Designing a minibinder against Major exported protein

Target, Major exported protein: MILVWIEGVMGDCQISGFKDYFTAESFGFGVERELADSAKGGTADVNIGIGELQECTISKSMDTASAYLARKAISGSSCREADIKFVEAITTPGNDRKNVVYLAFKLDNVFVKSWSMSGDADDRPSEDVALWYNKIAFIYFPTVNGYDFLAGHDCRWDQVQSKPWTDATLPKKAEMHPAG

Starting binder: SSPAEKAIGMFQFIEPELTEEQAREIFESFVEEKGVSEEEAYKDIPGMIKKLYEMMEEYEEKAAAAS

Computed backbone of the complex, before any changes:
Amino acid sequence: MILVWIEGVMGDCQISGFKDYFTAESFGFGVERELADSAKGGTADVNIGIGELQECTISKSMDTASAYLARKAISGSSCREADIKFVEAITTPGNDRKNVVYLAFKLDNVFVKSWSMSGDADDRPSEDVALWYNKIAFIYFPTVNGYDFLAGHDCRWDQVQSKPWTDATLPKKAEMHPAG
Amino acid sequence: SSPAEKAIGMFQFIEPELTEEQAREIFESFVEEKGVSEEEAYKDIPGMIKKLYEMMEEYEEKAAAAS
């Protein structure tokens, strides 16, 4: 499952450890590369331009977060930060059920670029959210046995300064929360 | 941009040492493993990141064996 927290956006998640989060059906980010103009300069210098981070995208069903997201999109006011956590349910050898955060994203200086809603006759409306941000980081915790998680692999970037976001606050180990 | 081009860009952003050929190999291997379209495979961000680090380890092992 994908759990999202955005400063000032009050979700209704009831899972222990995730107060004010909302559930997302999908999360995406990407990098696009454009051809560098240096190839036009008459010197045979193949200089592939650096990739540009794209907006983050979220799909979700309507919930209590929807009105907050819509207001942020209308006002254009920033959110200080956002957390996107990929969570899976596990059972430890001791028969304890845990919710483990095995992949965590952090965004800094976040803007709701767009919020849109589409009707569905079957259930709650579906919504698409696009986020702009100044900084992005993530940490991924691998596991070999499904319940012991290893040291994380991280990526940290500041788009404004075009350098690593070295002081991003990321989990130091795979967070584990009671699953009930 | 196609899902493959986006995935290549994402992998090279995460791991700048990857060649375009290596990044493409990672995505193609992931798509084959999932058995879905490239568009559907690209939606699985955790799966792609997992595949990236698995294949990075494999490339490092091959480089060490060749030295």

Every structure and outcome here, and so everything said about binding, comes from computational prediction rather than measurement.

1. What does K6R do in the binder's first helix? The score is essentially unchanged. Lysine only grazes the target's V31 and E32, and arginine grazes V31 alone, so exchanging positive side chains probably matters little at this edge. The starting design remains the running best.

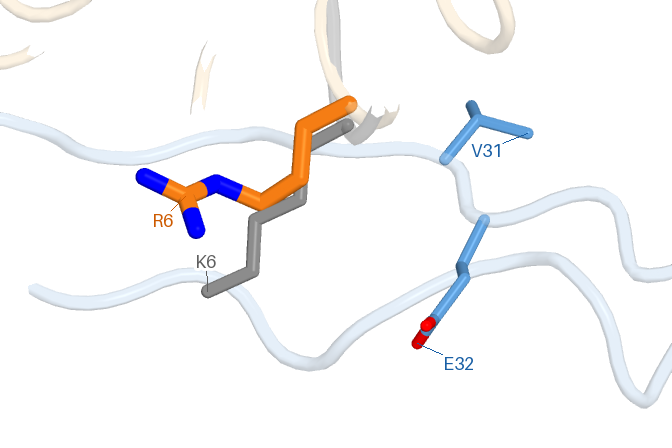
K6R beside target V31 and E32, with the old side chain gray, the new one orange and target residues blue. Throughout, dashed lines are the polar contacts of just the one model drawn; only those that persist from model to model count as bonds in the text.

2. How does S1D fare at the binder's N-terminus? It is predicted to destabilize the complex greatly and is dropped. Serine hydrogen-bonds to the target's E32, whereas the variant has no reliable docked position. Aspartate's negative charge may repel that glutamate.

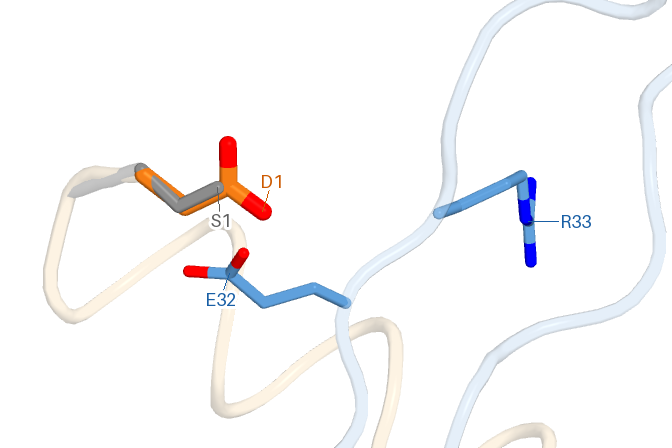
S1D near target E32 and R33, overlaid on the earlier pose.

3. What about S1D/Y53D? This variant is far inferior by the score, again without a trustworthy pose. The binder's Y53, in helix 4, rests against the target's Y140 and H153, and aspartate replaces its ring with a small charged group. Since S1D alone is already damaging, the effect of Y53D cannot be separated.

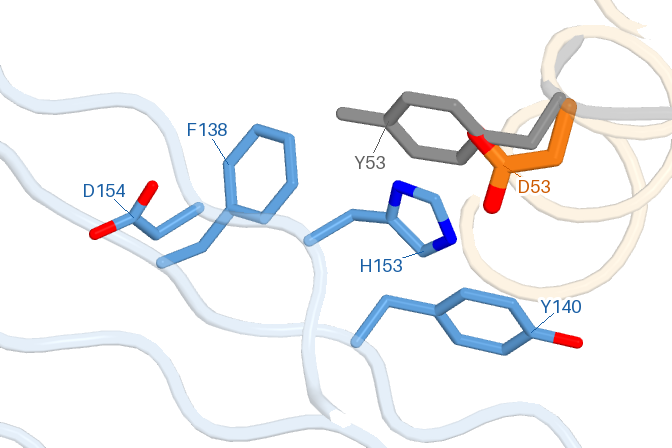
Y53D among target F138, Y140, H153 and D154, overlaid on the earlier pose.

4. How does K50R in helix 4 compare? It is predicted to stabilize the complex and becomes the running best. Both lysine and arginine lie against the target's Y140, so no new partner explains the gain. Arginine's flat, charged guanidinium group may suit the aromatic ring better.

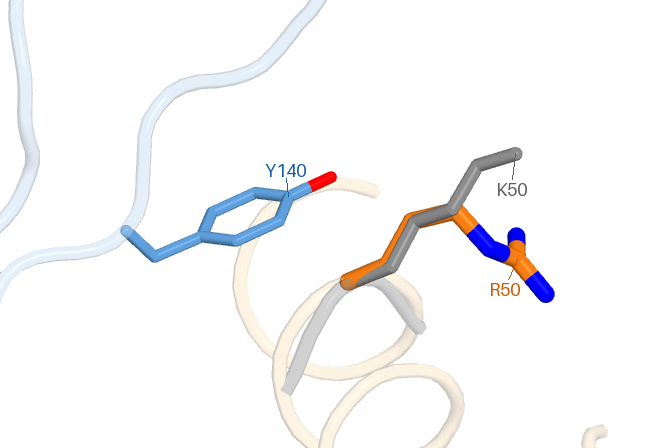
K50R next to target Y140.

5. What follows from Q12E/Y53L? A large destabilization is predicted, and the binder cannot be placed with confidence. Its Q12 hydrogen-bonds to the target's R33, while its Y53 meets the target's Y140 and H153. Glutamate could in principle pair with arginine, and leucine lacks tyrosine's ring, but this variant cannot apportion the loss.

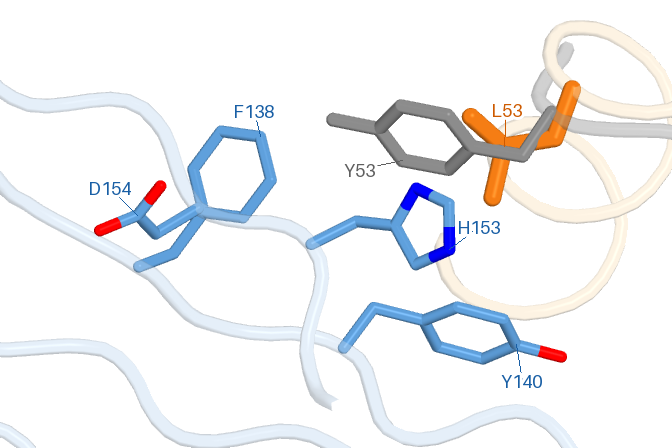
The Y53L substitution with target F138, Y140, H153 and D154.

6. What happens with R50W? By the score it is far inferior to the running best, which keeps arginine. No dependable pose replaces the contact with the target's Y140. Lysine and arginine are both flexible and positive, so tryptophan may be too rigid and bulky, or the charge may matter.

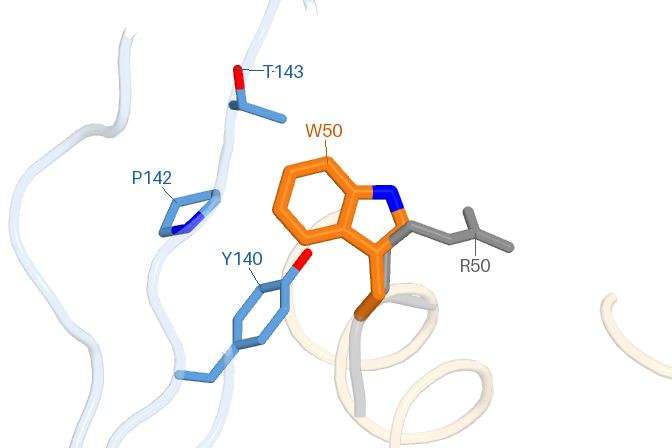
R50W near target Y140, P142 and T143, overlaid on the earlier pose.

7. What is the effect of Y53F? The score hardly moves, and tyrosine stays. Phenylalanine still lies against the target's H153, though it no longer packs against Y140. The hydroxyl therefore appears dispensable.

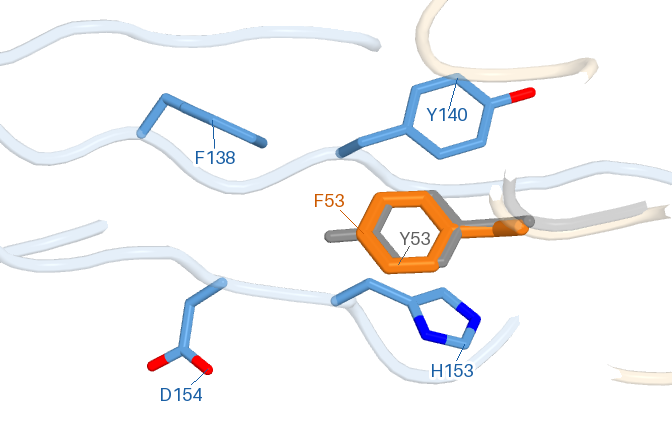
Y53F with target F138, Y140, H153 and D154.

8. How does I14V play out in helix 1? The complex is predicted to be much less stable, with no convincing pose. Isoleucine fits against the target's F138 and C155. Valine is just one carbon smaller, which suggests that this nonpolar spot needs filling closely.

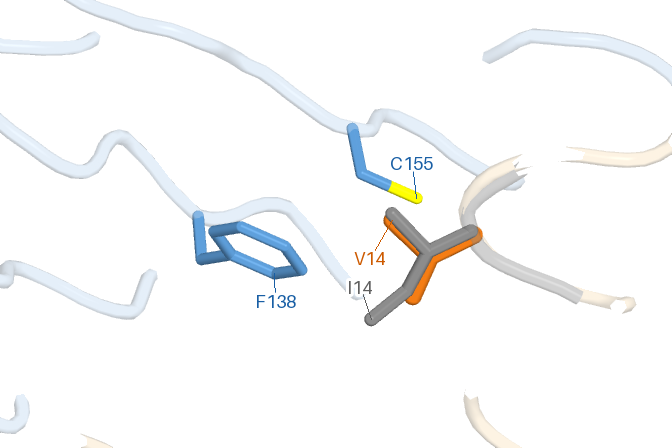
I14V beside target F138 and C155, overlaid on the earlier pose.

9. And Y53V? It proves far inferior by the score, and its docking is uncertain. Short, branched valine probably cannot cover the target's Y140 and H153 as tyrosine does, and it is also less suited to a helix.

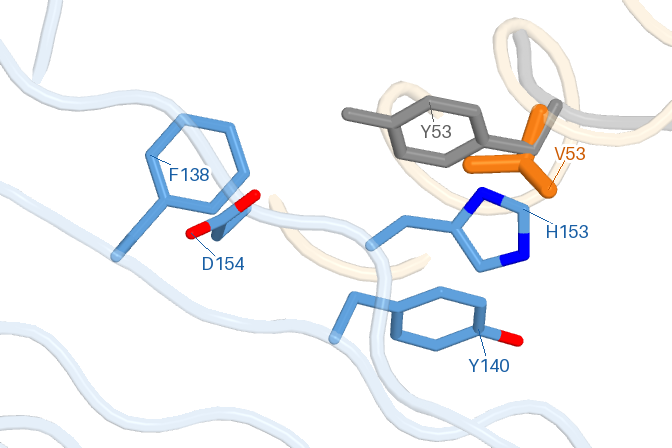
Y53V with target F138, Y140, H153 and D154.

10. Where does I14M lead? It is predicted to destabilize the complex severely, leaving no reliable pose, so isoleucine stays. Methionine is nonpolar too, but longer and unbranched. Taken with valine, this suggests that the target's F138 and C155 favor isoleucine's particular shape.

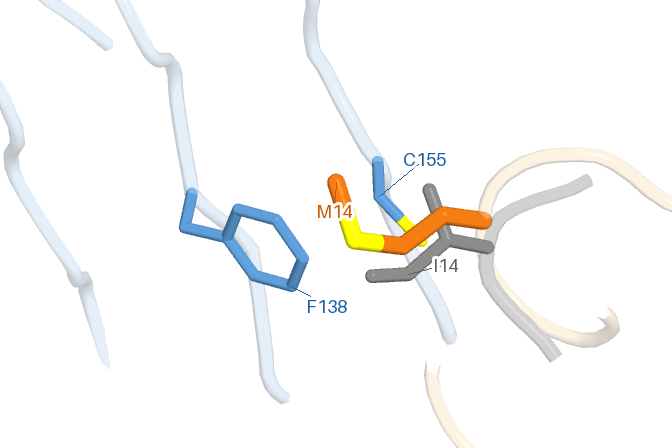
I14M beside target F138 and C155.

11. What does G9V bring to helix 1? The variant is superior by the score and becomes the running best, alongside K50R. Glycine scarcely reaches the target's V31 and R33, whereas valine packs against V31, E32 and R33, plausibly filling a gap over that strand. Two hydrogen bonds disappear, from binder S1 to target E32 and from binder Y42 to the backbone of target F29. Neither seems essential, which points to aspartate itself as the trouble with S1D.

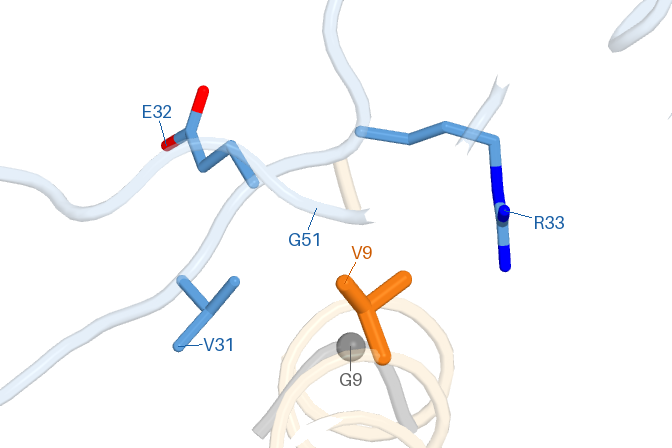
G9V with target V31, E32, R33 and G51.

12. How does K6A/M10Y perform? It is predicted to destabilize the complex sharply, and no credible pose emerges. The binder's K6 only brushes the target's V31 and E32, while its M10 sits against the target's F29. A rigid tyrosine might crowd that spot, but neither substitution is tested alone.

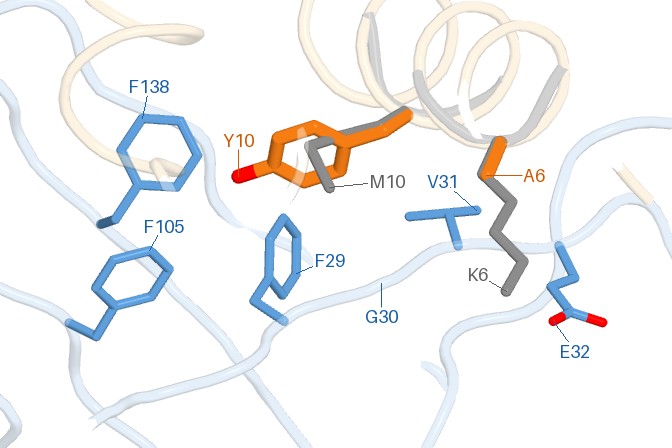
K6A/M10Y near target F29, V31, E32 and F105, overlaid on the earlier pose.

13. What comes of I45V in helix 4? The score is about level, and the substitution is not adopted. In the running best, isoleucine only skims the target's F27, F29 and F105. Valine packs against F105, but the binder's P46 loses contact with the target's L103, so the changes may cancel.

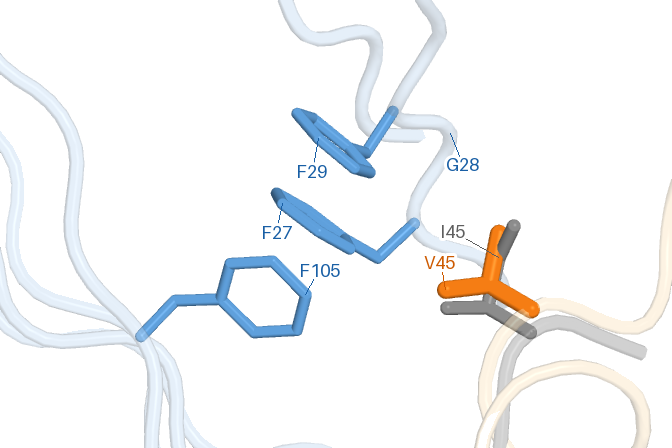
I45V with target F27, G28, F29 and F105.

14. What does Y53L do by itself? It is far inferior by the score. Tyrosine in the running best lies against the target's H153; leucine meets both Y140 and H153, and the binder's I45 gains contact with the target's G28. These contacts do not explain the loss, though phenylalanine's tolerance suggests that a flat aromatic ring matters.

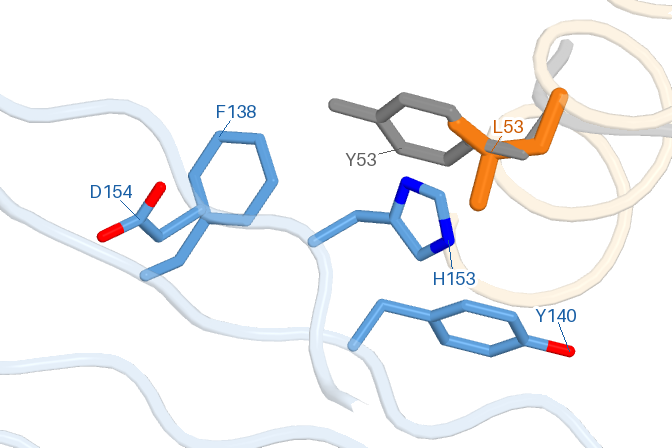
Y53L with target F138, Y140, H153 and D154.

15. How about Y53S? Strong destabilization of the complex is predicted, with no dependable pose. Serine retains a hydroxyl but lacks the ring that meets the target's H153. This supports the inference that the ring is tyrosine's useful part.

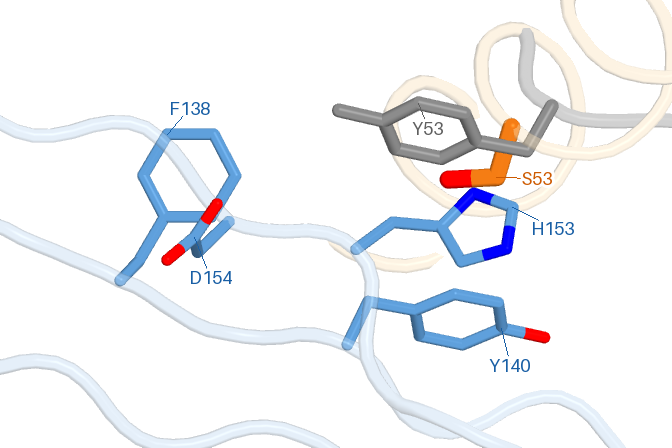
Y53S with target F138, Y140, H153 and D154.

16. What results from P46S in helix 4? The variant is much inferior by the score and cannot be docked with confidence. Proline nestles against the target's F86, Y102 and L103. Polar serine probably suits this hydrophobic patch poorly, and it also removes proline's restraint on the backbone.

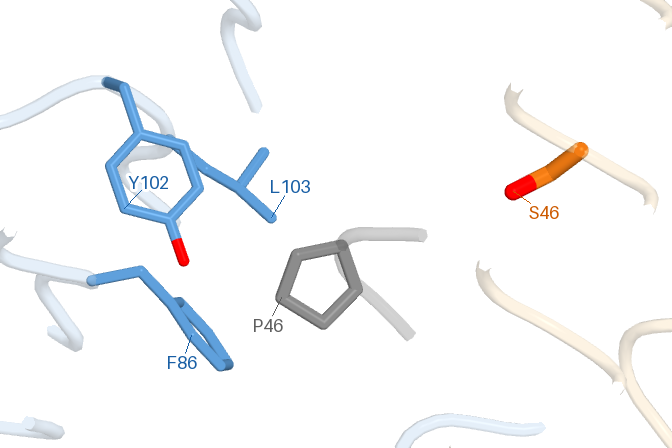
P46S near target F86, Y102 and L103, overlaid on the earlier pose.

17. What does Q12M/I45L do? The pair is predicted to stabilize the complex and is carried forward. At binder position 12, a hydrogen bond to the target's R33 gives way to a glancing touch from methionine. At 45, leucine packs against the target's F27 and F105, which isoleucine only skims. Leucine's branching may fit those rings better, but neither substitution can be credited alone.

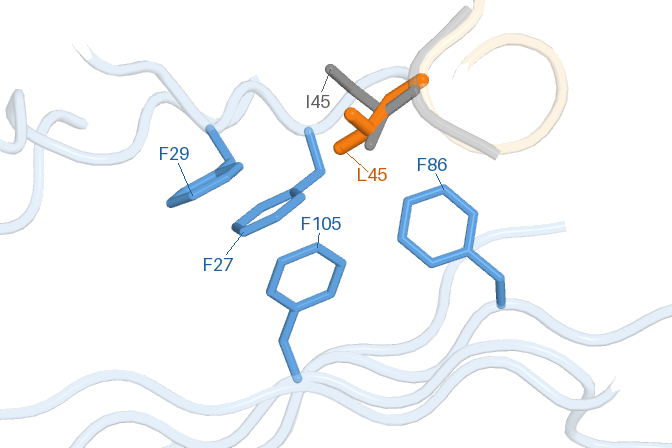
The I45L substitution with target F27, F29, F86 and F105.

The best design overall carries G9V/Q12M/I45L/K50R. It is far superior to the start by the score, and its interface is predicted with confidence.

Final binder: SSPAEKAIVMFMFIEPELTEEQAREIFESFVEEKGVSEEEAYKDLPGMIRKLYEMMEEYEEKAAAAS

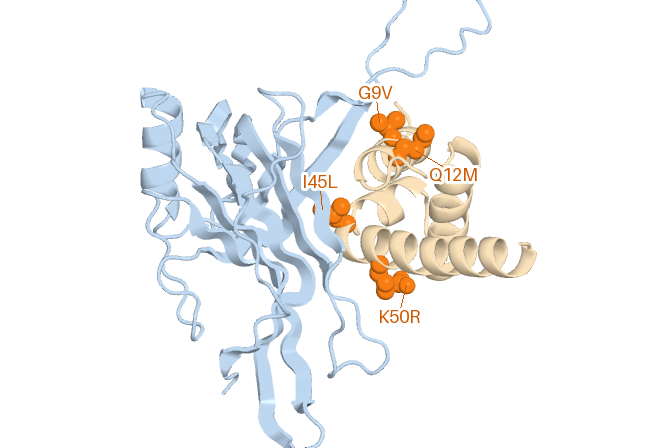
The final complex, with the target pale blue, the binder pale orange and side chains that differ from the start as orange spheres.

The predictions favor a binder that lays closely fitting, mostly nonpolar side chains across the target's strands. In helix 1, they favor valine over glycine at 9, against the target's V31, E32 and R33, and isoleucine at 14, against F138 and C155. Between them, the binder's M10 meets the target's F29, and its F13, never varied, spans the target's F29, V31, L53, C155 and W157. In helix 2, the binder's unchanged E20 forms a salt bridge with the target's R33 in the final model.

In helix 4, the favored design has an aliphatic side chain at 45, with leucine reaching the target's F27 and F105, and proline at 46, against F86, Y102 and L103. The binder's I49, also never varied, covers the target's L103, F138 and Y140. Arginine is favored at 50, beside the target's Y140, and tyrosine or phenylalanine at 53, against its H153.

The predictions disfavor aspartate at binder position 1, valine or methionine at 14, serine at 46, tryptophan at 50, and leucine, valine or serine at 53, as well as K6A/M10Y together. The starting hydrogen bonds from binder positions 1, 12 and 42 appear expendable, while well-shaped packing seems to carry the modelled interface.